The starting design was a 92-residue minibinder that laid two helices against a mostly helical surface of its target, Protein BUD31 homolog.

Target sequence: MPKVKRSRKPPPEGWELIEPTLDELDQKMREAETESHEGKRKVEALWPIFRIHHQKSRYIFDLFYKRKAISRTLYDYCIKEVMRIRT

Starting design: HNNKKKKKIKKKIKKARKKIRILLKLLRFLIRILRILMRIHIRLMESAGEDGAESEAIIIILEMLFDIMEKIFEMFERVARELDEIEARIAQ

Backbone model:
């Protein structure tokens, strides 16, 4: 499957260190979005998507505030480009 | 009399499904609040250039929201697992 970029502009410095983790979470979210909803209510089908979004948000928050492992610029990029929820 | 036991189990399923819906609505709301606060914090850092008391207060609130959301996920997962088990037994 082709790798999907969120923006055409180059990501900030340090993106390469966190991209594998974010790509893994994005892949899980894509799988949850395309999984069959047969026999499930719409609300129950949304649960995995919200769980993965929470994992992504917590990872980004911990990187910036707890671990001090990413720059303010990279954190801002993640908030704007990575932490979207479509539903 | 066996019908009364099955009716009671179906009421338990209905209550569990209602609890799941409430948890998801609350979680959806908290996700929106979380994102708003993270964006507000970024803007405060840009305009004020300070990381003092305002920044620290927002960080504390964000940590509280994350902790609350994790507890909600744990509760949802317990109820959802119990519901799946009950429904599988009835289907058999």

On helix 1, binder L24, L27 and I31 gathered around target F50, while M38, H41, I42 and M45 met a patch that included target F61, Y65, R72, Y75 and I79. Helix 2 set L62, F66, F73 and F76 along the target surface from F61 to W47, and its E70 and E77 formed salt bridges with target R51. All structures and changes in binding described here were computed, not measured.

Step 1 made the change I59T on helix 2, where the isoleucine rested against target Y65. Predicted binding was about the same, and the starting design remained the working design. Threonine kept the contact with Y65, suggesting that a smaller side chain with similar branching was enough.

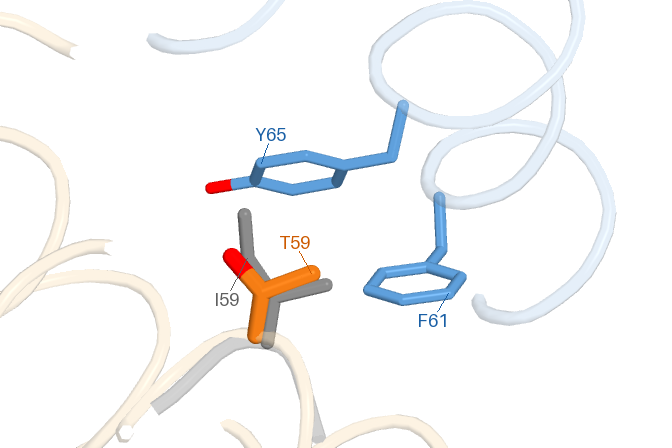
Binder I59T beside target F61 and Y65, with the old side chain in gray, the new one in orange and target residues in blue. The close-ups each come from a single predicted structure, whose polar contacts are dashed; the text goes by what most predictions agree on, which may be fewer bonds.

Step 2, L62E, replaced a helix 2 leucine that lay against target F61. The variant was predicted to bind far worse and was discarded. It could not be placed reliably on the target, so its contacts were unknown. A likely cause was the cost of burying a carboxylate against an aromatic ring.

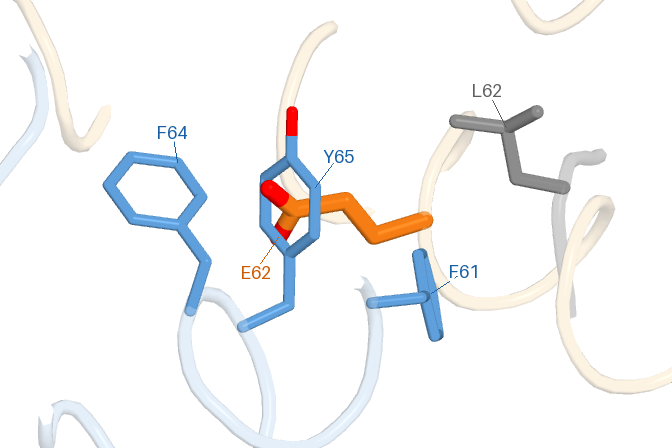
L62E, with the variant laid onto the earlier design's pose, beside target F61, F64 and Y65.

Step 3 tested H41E on helix 1, where the histidine touched target Y65 and formed a hydrogen bond with it. The variant came out level in the prediction and was not kept. Glutamate reproduced both interactions, which may explain the tie, although binder L27 left target F50 and binder R35 lost its hydrogen bond to the backbone of target M83.

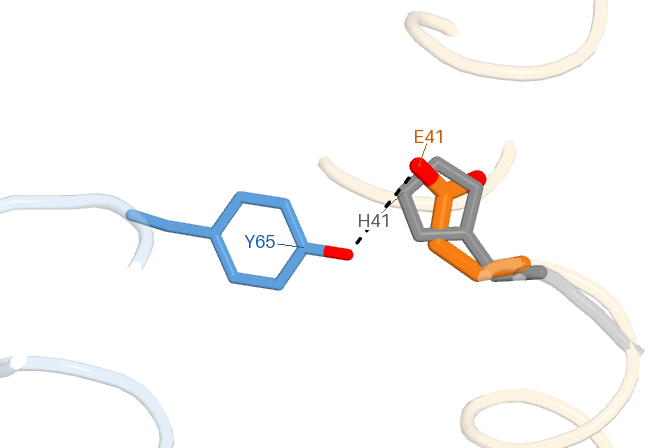
H41E beside target Y65.

In step 4, H41L replaced the same histidine, the hydrogen-bonding partner of target Y65. This change was predicted to boost binding and entered the working design. Leucine only grazed target F61, F64 and Y75. Nearby, binder M38 gained a backbone hydrogen bond to target Y75, while binder I42 and M45 lost packing on target I79 and R72, respectively. These contacts did not clearly explain the gain, but a nonpolar residue may have been easier to bury in this aromatic patch than histidine or glutamate.

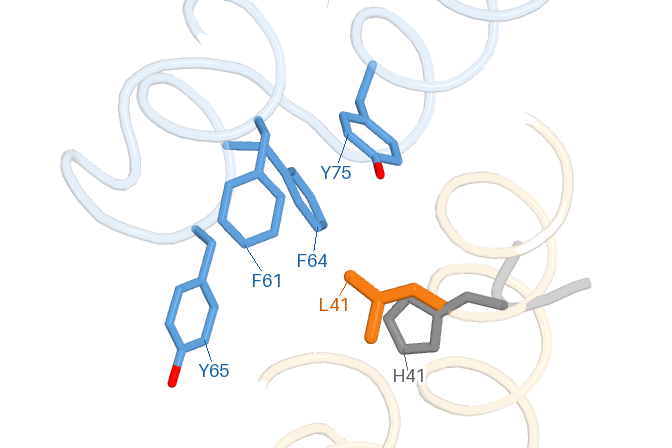
H41L among target F61, F64, Y65 and Y75.

Step 5, M45Y, moved one turn along helix 1 to a methionine touching target F64. It came out behind in the prediction, and methionine stayed. Tyrosine lay against target Y65 instead, and the binder shifted. Its D67 gained a salt bridge to target R58, but its L24 and R28 left target F50 and its L27 left target W47. The rigid ring may have fitted only at the expense of packing elsewhere on the helix.

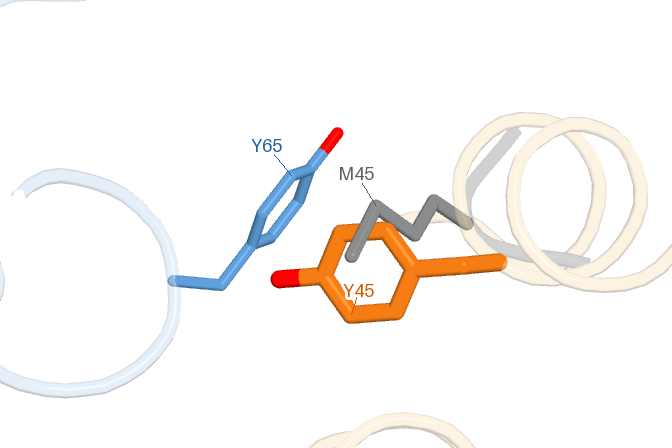
M45Y beside target Y65, with the old binder laid onto the new pose.

Step 6 revisited the isoleucine on target Y65 with I59L. The change was predicted to diminish binding and was dropped. Leucine reached target F61 as well as Y65, and binder D67 again paired with target R58, but binder L27 and R28 lost their contacts with target W47 and F50. Since threonine had been tolerated, this position may prefer a side chain that branches next to the backbone.

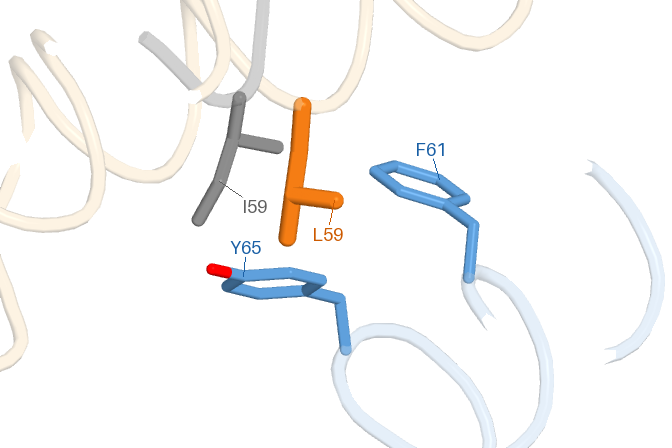
I59L beside target F61 and Y65.

Step 7, M45Q, again replaced the methionine that touched target F64. The variant was predicted to bind better and became the working design. Glutamine formed hydrogen bonds with target Y65 and R72 and lay along the arginine. Binder L41 now met target Y65, binder R35 bonded to the backbone of target R84, and binder M38 traded target Y75 and I79 for I85. A slender, flexible amide probably suited the target's hydroxyl and guanidinium groups better than nonpolar methionine or bulky tyrosine.

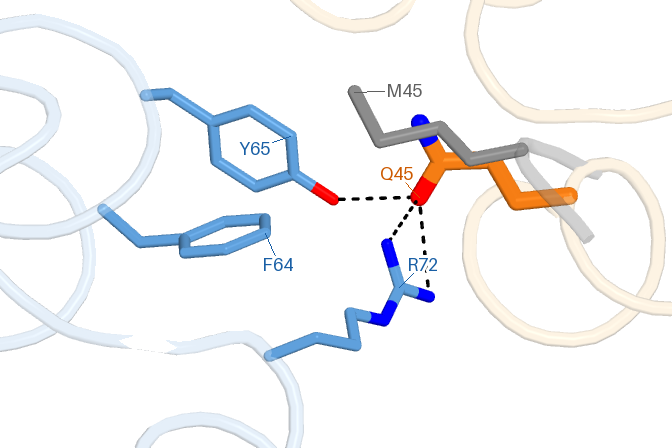
M45Q among target F64, Y65 and R72.

Step 8 combined E70L+D84I on helix 2. The glutamate had a hydrogen bond to target H54, and the aspartate sat near the like charge of target E44. The pair came out far behind in the prediction and was rejected. Binder L70 made only glancing contact with H54, binder I84 found no lasting partner, and contacts along helix 1 rearranged. Loss of the hydrogen bond was a plausible cause, but neither change was tested alone.

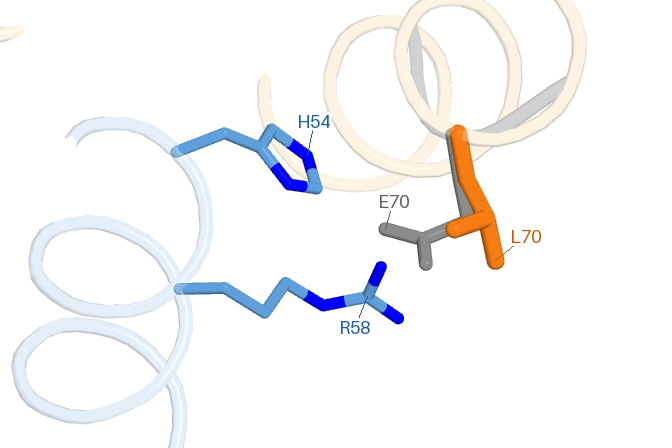
E70L beside target H54 and R58.

Step 9 introduced I42D+K71R. The isoleucine was nestled against target I79 and T87, whereas the lysine had no consistent contact with the target. The variant was predicted to bind worse and was set aside. Binder D42 formed a salt bridge with target R72, and binder R71 remained unengaged. Binder R35, M38 and Q45 lost interactions with target R84, I85 and R72, respectively, suggesting a disturbance around position 42.

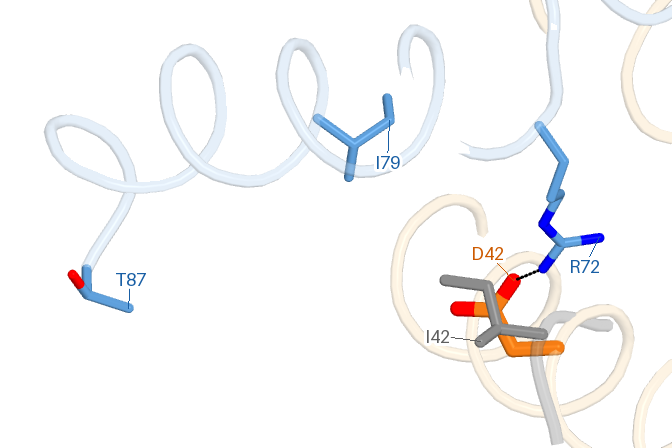
I42D among target R72, I79 and T87.

Step 10 applied I42D alone, again removing the isoleucine from target I79 and T87. It was predicted to diminish binding and was not retained, so the aspartate was sufficient for a setback. The salt bridge to target R72 and the neighbouring losses recurred, and binder D42 also lay close to the negative charge of target D76. The new ion pair apparently could not make up for lost nonpolar packing and possible repulsion.

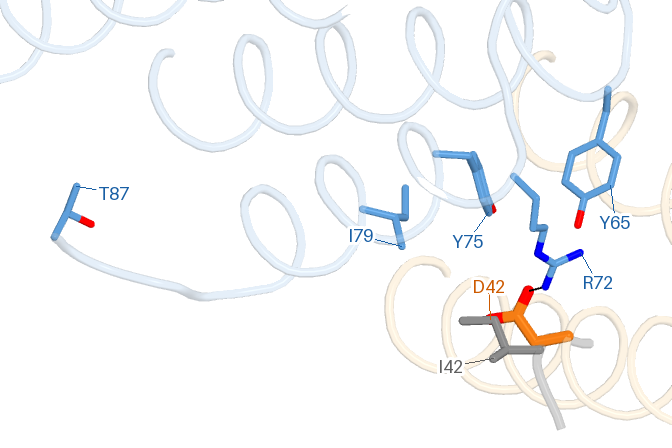
I42D among target Y65, R72, Y75, I79 and T87.

Step 11, E87D, shortened a helix 2 glutamate that formed a salt bridge with target R41. Predicted binding was essentially unchanged, and the glutamate stayed. Aspartate made no persistent contact with the target, implying that this peripheral bridge contributed little.

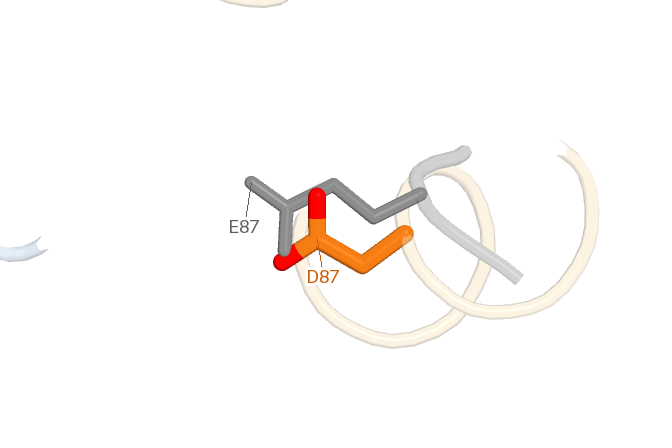
E87D, with the old binder laid onto the new pose and no target residue near enough to draw.

Step 12 paired I20M+I31R on helix 1. Binder I20 touched target V43, while I31 by then had no stable contact with the target. The variant came out ahead in the prediction, and both changes joined the working design. Methionine lay against target E44 and arginine against target F50. Binder R39, I42 and Q45 gained packing on target R86, Y75 and Y65, respectively, although binder L27 left target W47 and F50. Arginine can interact favorably with an aromatic face, and methionine adapts readily to a surface, but the gain could not be assigned to either.

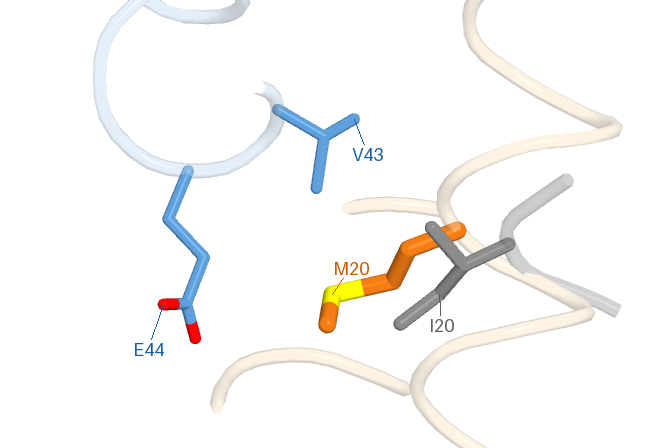
I20M beside target V43 and E44.

Step 13 made L83I on helix 2, where the leucine just brushed target E44. The variant was predicted to bind about equally well and was not adopted. Isoleucine touched E44 just as lightly, while binder R17 gained a salt bridge to it and binder I42 left target Y75. Side-chain shape probably mattered little at so marginal a contact.

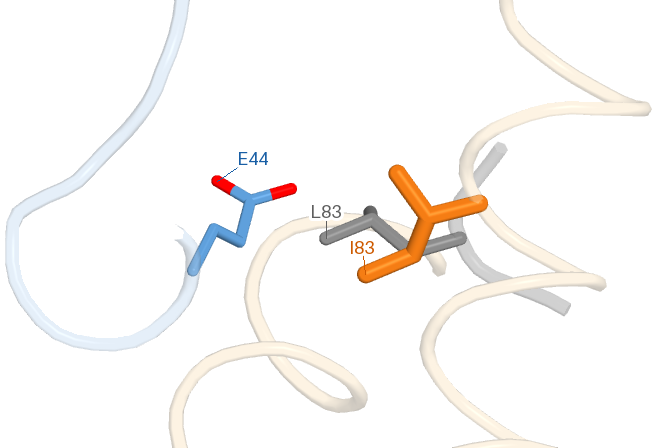
L83I beside target E44.

Step 14, M38F, replaced a helix 1 methionine resting on target M83 and I85. The prediction showed no clear difference, so the working design stood. Phenylalanine kept both partners and added target F61 and I79, but binder I42 and Q45 lost packing on target Y75 and Y65. The ring's gains may have been offset by its neighbours' losses.

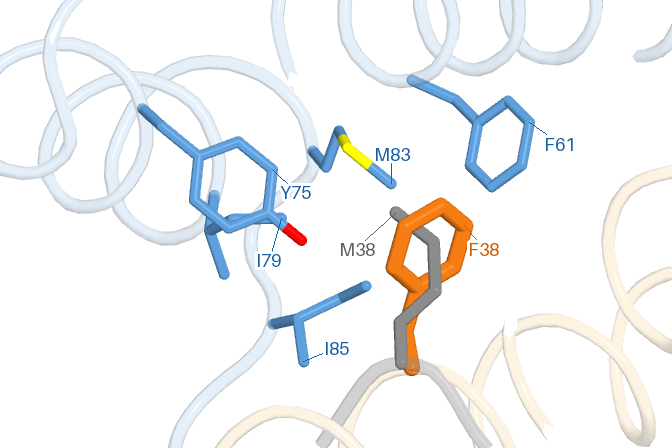
M38F among target F61, Y75, I79, M83 and I85.

Step 15, M38I+F73Y, changed that same methionine on target M83 and I85, along with a helix 2 phenylalanine set against target F50, R51 and H54. The pair came out even in the prediction and was not carried forward. Isoleucine touched target I79 and I85, and tyrosine kept the old ring's contacts while adding a hydrogen bond to the F50 backbone. Binder L24 left target W47, however, and binder R28 and R31 left F50, so gains and losses may have cancelled.

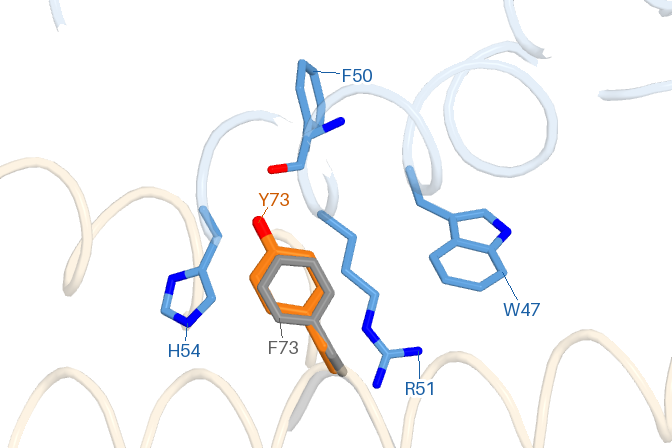
F73Y among target W47, F50, R51 and H54.

Step 16 tested R17L+A80Q. The helix 1 arginine lay against target R41 despite their shared positive charge, and the helix 2 alanine had no regular partner on the target. Predicted binding stayed about the same, and neither change was kept. Leucine touched target R41 and E44, while glutamine formed hydrogen bonds with target E44 and W47. Binder L24, I42 and F76 lost contacts with target W47, Y75 and V43, respectively, perhaps balancing the new bonds and the relief of repulsion.

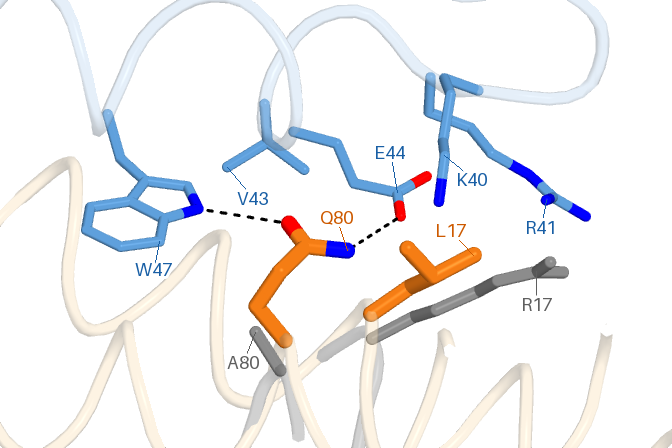
R17L+A80Q among target K40, R41, V43, E44 and W47.

The best design overall was the working design from step 12, carrying I20M+I31R+H41L+M45Q. It was predicted to bind far better than the starting design, and its interface was modelled with confidence.

Final design: HNNKKKKKIKKKIKKARKKMRILLKLLRFLRRILRILMRILIRLQESAGEDGAESEAIIIILEMLFDIMEKIFEMFERVARELDEIEARIAQ

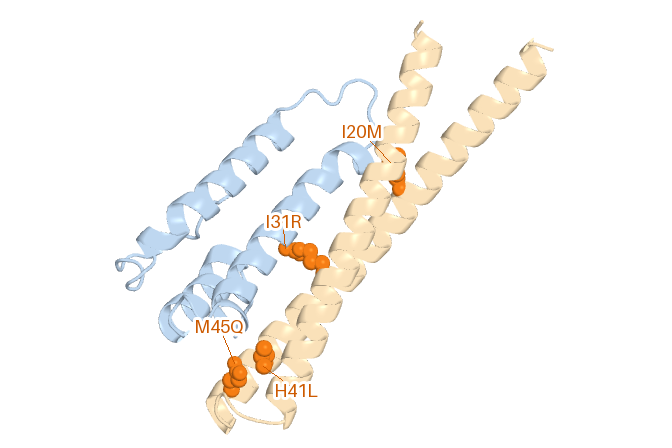
The whole final complex, with the target in pale blue, the binder in pale orange and side chains that differ from the start as orange spheres.

Against this target, the predictions favored nonpolar packing along both helices, supplemented by well-placed polar groups. On helix 1, they preferred leucine to histidine or glutamate at binder position 41, isoleucine at 42 against target Y75, I79 and T87, and glutamine at 45 to bond with target Y65 and R72. Methionine at 20 and arginine at 31 were favored as a pair, and position 38 appeared to accept several nonpolar shapes. On helix 2, they favored leucine at 62 against target F61 and isoleucine or threonine at 59. Binder L24, F66, F73 and F76 covered the target surface from V43 to F61, with binder E70 and E77 pairing with target R51, although the individual contributions of these residues were not isolated.

The predictions disfavored acidic residues at binder positions 42 and 62, tyrosine at 45, leucine at 59, and the joint replacement of the acids at 70 and 84 with nonpolar residues. Added contacts alone were a poor guide, because a new salt bridge or a larger ring often came with lost packing elsewhere.